Fitting a nanobody to a SET domain-containing protein from Bacteroidota

This site posed a problem of mixed chemistry: tyrosine and histidine rings lay among charged side chains and exposed backbone groups, so a binder had to cover flat surfaces without stranding polar atoms. All the structures and binding effects described here came from computational prediction, with no laboratory test behind them.

Target sequence: MLSLPHLYVAPSDLGGRGVFTARSIPPETIIELAPVILLSAEDRVIIHETHLHDYYFQWDGNRAAIALGLGSIYNHANQANAAFKLDYEFKQIRFAAVCEISAGSEITVDYRLGAPDMKLWFTDES

Starting nanobody: QVQLQESGGGLVQPGGSLRLSCAASGTSFRLRSMGWYRQAPGKERELVASITYKSVILYAESVEGRFTISRDNVKNTLYLQMNSLKPEDTAMYYCRDRNTGSWGQGTQVTVSS

Numbering runs sequentially along each chain rather than by an antibody scheme. Substitutions were always in the binder, and each variant was built on and compared with the best design so far, the incumbent.

With Thr52Trp + Tyr59Arg in place, the binder was predicted to fall far below the incumbent. In CDR2, Thr52 had rested against target His53, while Tyr59 had no lasting contact. No reliable binding mode emerged, so crowding by tryptophan was only a possible explanation.

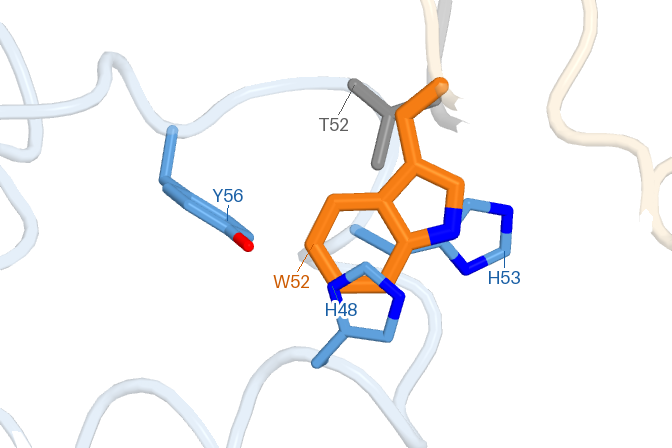
Thr52Trp laid onto the earlier pose near target His48, His53 and Tyr56, with the old side chain gray, the new one orange and target residues blue. Here and below, any dashes link polar atoms that lie close in one sampled model; a bond that most other predictions lack is treated as absent in the text.

Val56Met + Ile57Lys pushed predicted binding sharply downward. Val56 had sat against target Tyr56 and Gln58, and the Ile57 backbone had hydrogen-bonded to target Arg44. Extra length or a positive charge near that arginine might have interfered, but the model could not place the binder convincingly.

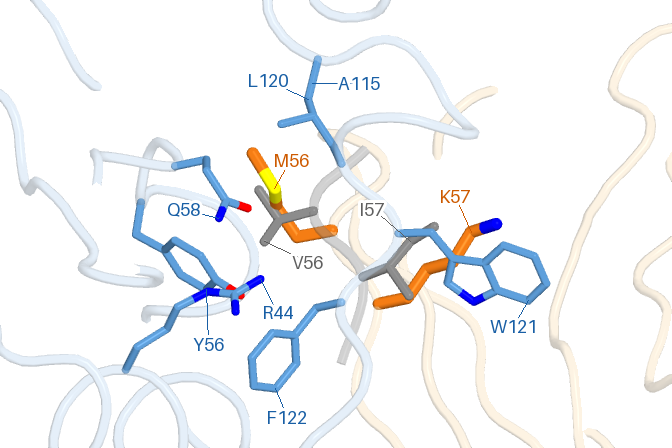
Val56Met + Ile57Lys near target Arg44, Tyr56 and Gln58.

The Ile51Thr + Thr52Gly + Leu58Gln + Asn99Asp variant was dropped, with far worse modelled binding. Its placement was uncertain. It altered the residues touching target His53 and His48, and put an acid where Asn99 had hydrogen-bonded to target Asp54, inviting repulsion.

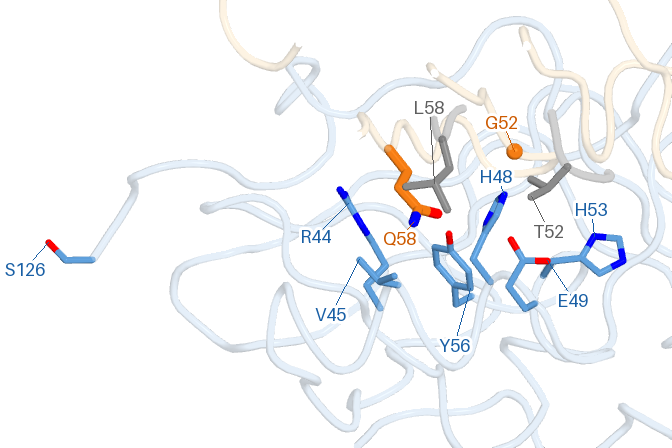
Leu58Gln and Thr52Gly near target His48, His53 and Tyr56.

Val56Ala was a predicted improvement and became the incumbent. Alanine still touched target Tyr56 and Gln58, while new hydrogen bonds joined binder Lys54 to the target Ser72 backbone and the binder Ile57 backbone to target Gln58. The smaller side chain probably let CDR2 settle closer.

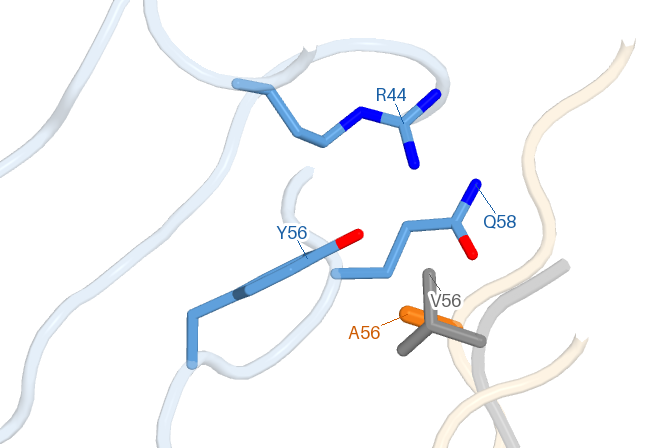
Val56Ala near target Arg44, Tyr56 and Gln58.

Carrying Lys54Arg + Ser55Gly + Ala56Asp + Arg98Phe, the binder appeared to underperform badly in the model. No dependable complex emerged. Lys54 had lain against target Tyr55, Phe57 and Tyr111, and it, Ser55 and Arg98 had all hydrogen-bonded to target backbone. No single substitution could be blamed.

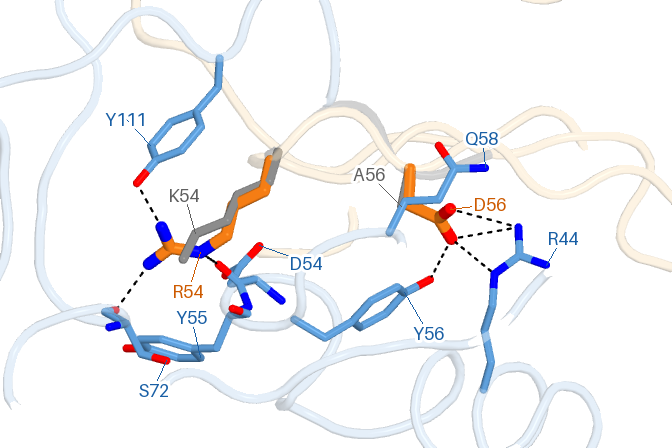
Lys54Arg and Ala56Asp near target Tyr55, Tyr56, Gln58 and Ser72.

Leu31Phe + Ser55Tyr lowered predicted binding. Tyr55 in the binder reached target Tyr111, Arg112 and Met118 but gave up serine's hydrogen bond to the Tyr111 backbone. In CDR1, Phe31 lost leucine's hold on target His76, Tyr111 and Arg112. The added aromatic surface apparently did not repay those losses.

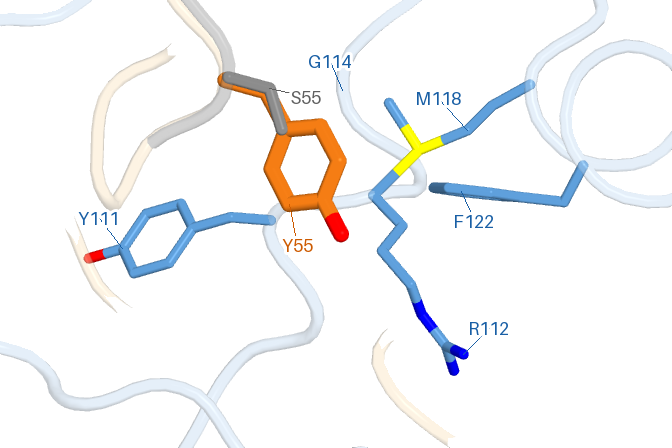
Ser55Tyr near target Tyr111, Arg112 and Met118.

The Ser50Gly variant brought no predicted gain or loss, so the incumbent stayed. Glycine lost the hydrogen bond to target His48, while binder Arg98 gained contact with target Glu49. The bond was either worth little or compensated for.

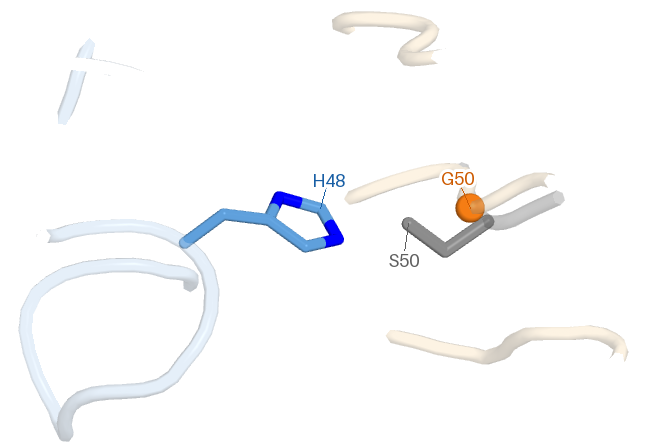
Ser50Gly beside target His48.

Ala56Met + Arg98Leu was a predicted setback. Methionine additionally reached target Phe57, but the binder shifted and the hydrogen bonds gained with alanine disappeared, consistent with limited room. In CDR3, Leu98 lacked arginine's bond to the target His48 backbone and only grazed target His53.

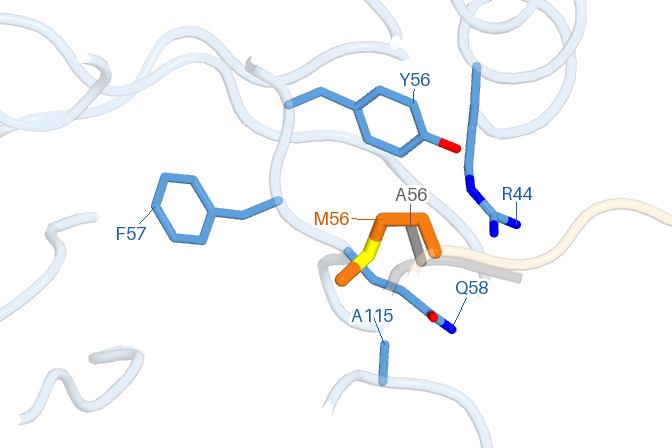
Ala56Met near target Tyr56, Phe57 and Gln58.

With Tyr53Ala + Leu58Tyr, the binder was expected to bind far more weakly. Tyr53 had spanned target Asp54, His76 and Tyr111 and hydrogen-bonded to the His76 backbone, and alanine preserved almost none of this. Tyr58 kept leucine's contacts with target Val45 and His48, but the binder moved and its Lys54 lost the bond to the target Tyr55 backbone.

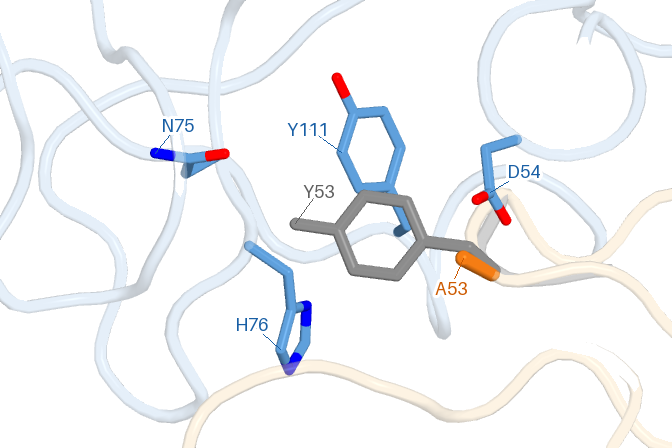
Tyr53Ala near target Asp54, His76 and Tyr111.

Ser33Asn + Leu58Met sent modelled binding downward. Asn33 kept serine's hydrogen bond to target Asp54 and added one to target His53, and Met58 extended to target Arg44. However, binder Thr52 came away from target His53, and binder Asn73 from target Arg112. The longer side chains may have displaced better contacts.

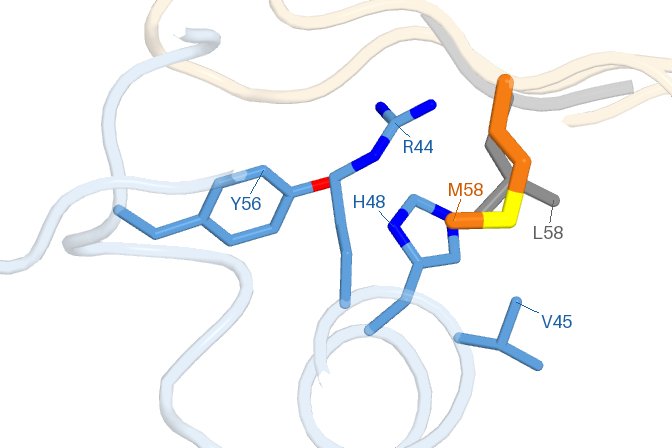
Leu58Met near target Arg44, Val45 and His48.

The Thr52Pro + Tyr53Lys variant was discarded as a far poorer predicted binder. The model found no convincing arrangement. Proline could have distorted the loop where threonine met target His53 and Tyr56, and lysine offered no ring to lay against target His76 and Tyr111.

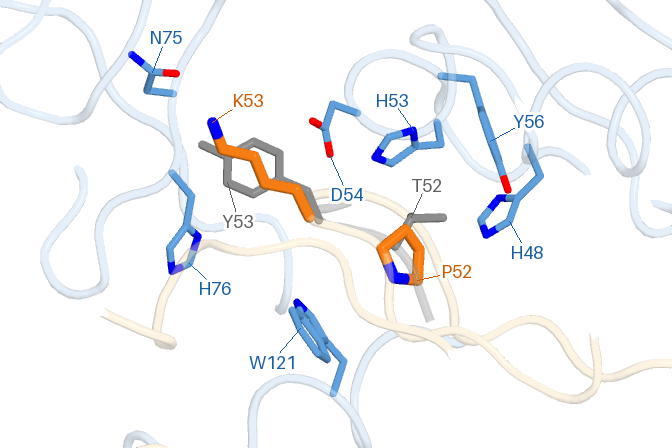
Tyr53Lys and Thr52Pro near target His53, Asp54, Tyr56 and His76.

Leu31Asn + Tyr53Phe + Ser55Ala + Leu58Ile was a large computed setback. Phe53 and Ala55 lacked the hydroxyls of their predecessors, and the bonds to the target His76 and Tyr111 backbones vanished. Asn31 retained only target His76, and Ile58 traded target Val45 for Arg44. Several modest losses may have added up.

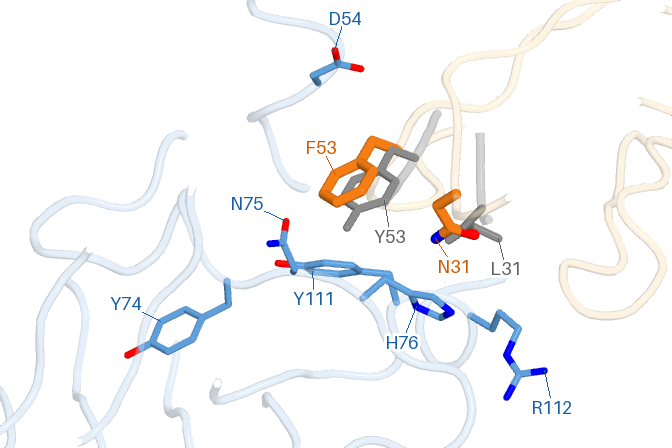
Tyr53Phe and Leu31Asn near target Asp54, His76, Tyr111 and Arg112.

With Ser50Asp + Ile57Thr in place, the binder was predicted to outbind the incumbent and replaced it. Asp50 kept the hydrogen bond to target His48 and sat more snugly against it, despite the nearby negative charge of target Glu49. Thr57 preserved the backbone bonds to target Arg44 and Gln58. These contacts did not reveal which substitution helped.

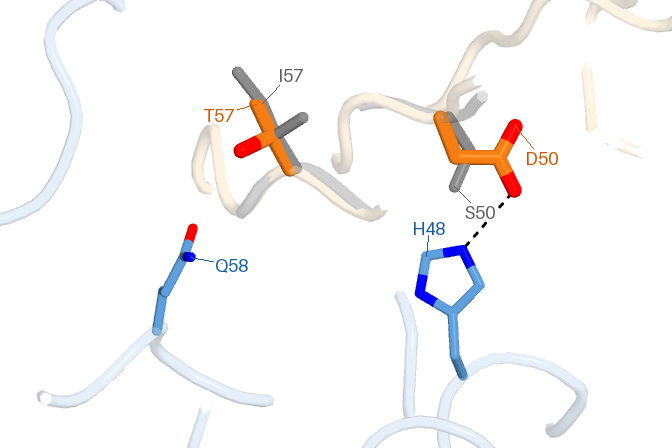
Ile57Thr and Ser50Asp near target His48 and Gln58.

Arg98Lys left predicted binding about where it was and was not kept. Lysine lay against target His53, giving up arginine's salt bridge to target Glu49 and its bond to the target His48 backbone. Those polar interactions therefore looked replaceable.

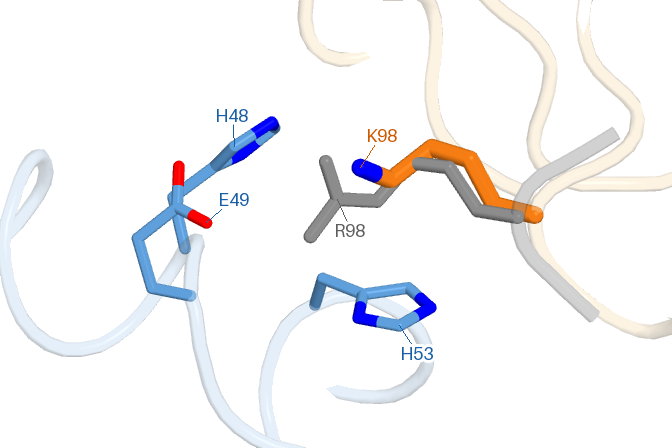
Arg98Lys near target His48, Glu49 and His53.

The Asp50Ser variant was also level in the prediction, leaving the incumbent unchanged. Serine still hydrogen-bonded to target His48, as binder Arg98 now did too, and the like-charge pairing with target Glu49 was gone. Since this reversion cost nothing apparent, Ile57Thr probably explained the earlier gain.

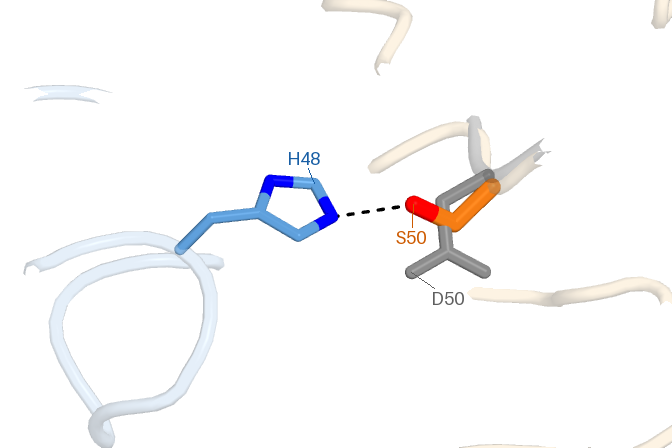
Asp50Ser beside target His48.

Thr57Ala was a step backward in the model. The backbone at 57 kept its bond to target Arg44 but lost the one to target Gln58, and binder Ser55 lost a bond to the target Arg112 backbone. Isoleucine and threonine are both beta-branched, which may have helped hold this stretch in shape.

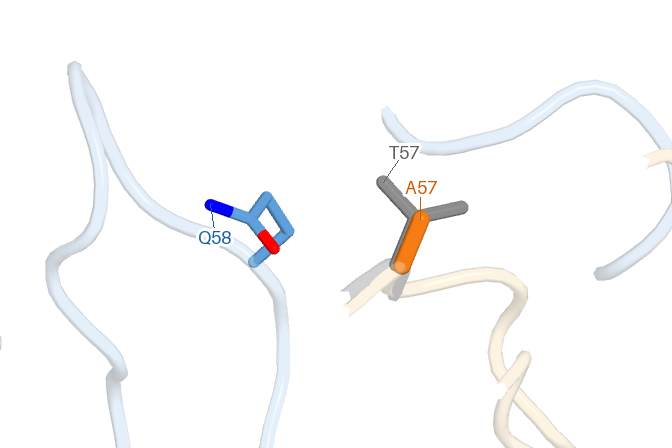
Thr57Ala beside target Gln58.

With Phe29Gly + Arg30Lys + Asp50Ser + Arg98Leu, the binder appeared to beat the incumbent in the prediction, and all four were carried forward. Leu98 exchanged arginine's polar bonds for contact with target His48 and His53, Ser50 held on to His48, and binder Ser33 closed against His53. Position 29 stayed out of steady contact and 30 still only brushed target Leu14. Covering the histidines was a plausible benefit, but leucine was never tested alone and had earlier featured in a weaker variant alongside Met56.

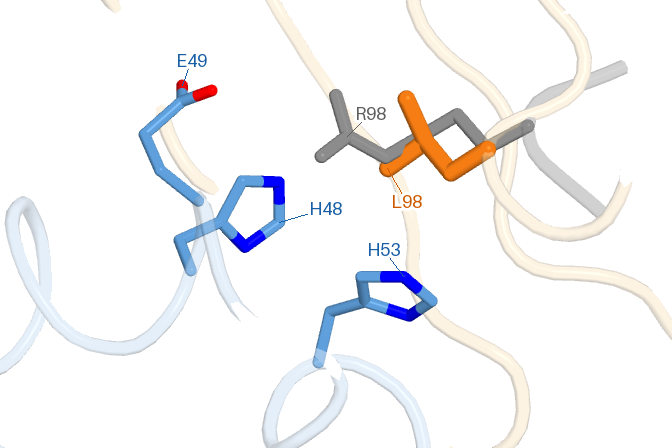
Arg98Leu near target His48, Glu49 and His53.

Tyr53Ala + Leu58Phe drove predicted binding steeply down. Alanine again lost target His76 and scarcely reached target Asp54 and Tyr111, while Phe58 left target His48 for Arg44. Binder Lys54 again lost its bond to the target Tyr55 backbone, suggesting that Tyr53 supported its neighbor, although position 58 had changed both times.

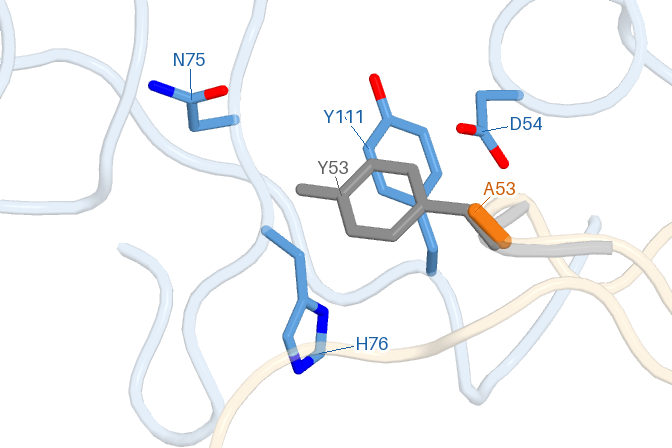
Tyr53Ala near target Asp54, Asn75, His76 and Tyr111.

The Ser33Pro variant was dropped for weaker predicted binding. Proline, with neither a hydroxyl nor a backbone NH, lost serine's hydrogen bonds to target His53 and Asp54. Binder Ser50 and Leu98 also loosened from the target histidines, so the disturbance seemed to spread beyond CDR1.

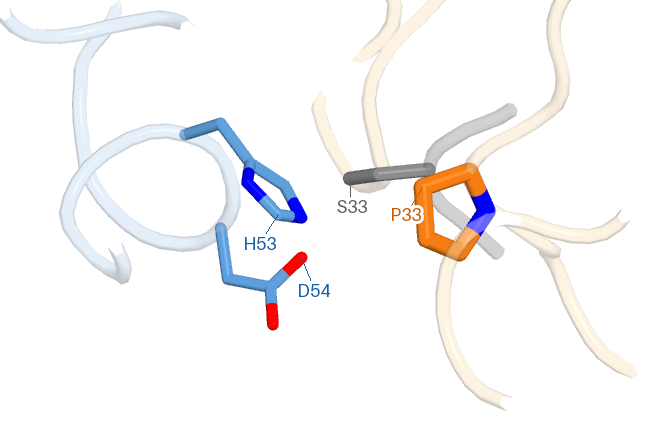
Ser33Pro near target His53 and Asp54.

The best design overall carried Phe29Gly + Arg30Lys + Val56Ala + Ile57Thr + Arg98Leu, with position 50 back at serine. It was predicted to bind far better than the starting nanobody, through a confidently modelled interface.

Final nanobody: QVQLQESGGGLVQPGGSLRLSCAASGTSGKLRSMGWYRQAPGKERELVASITYKSATLYAESVEGRFTISRDNVKNTLYLQMNSLKPEDTAMYYCRDLNTGSWGQGTQVTVSS

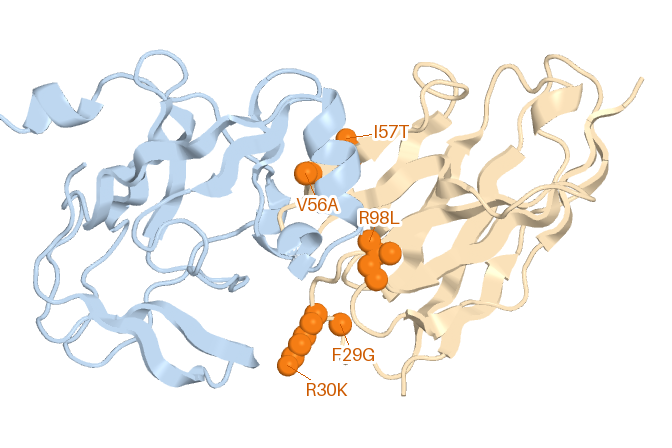
The whole final complex, with the target pale blue, the binder pale orange and side chains that differ from the start as orange spheres.

The predictions favored an interface built around CDR2. Binder Tyr53 supplied a ring and a hydroxyl for the patch around target His76 and Tyr111, while binder Lys54 lay along target aromatics and bonded to the target Tyr55 and Ser72 backbones. Every variant altering either fared far worse, though always with other substitutions present. The clearest preferences were for a small alanine at binder position 56, against target Tyr56 and Gln58, and for threonine at 57, whose backbone bonded to target Arg44 and Gln58.

Around that core, the favored binder used compact polar side chains, with Ser33 and Asn99 at target Asp54, Thr52 at target His53 and Ser55 at the target Tyr111 backbone. Leucines at 31, 58 and 98 covered the target's histidine rings, although 98 also tolerated basic residues and 50 accepted serine, glycine or aspartate. The predictions argued against proline at 33 and alanine at 57 and, less directly, against bulk at 52, 56 or 58 and against trading hydrogen bonds to the target backbone for larger side chains.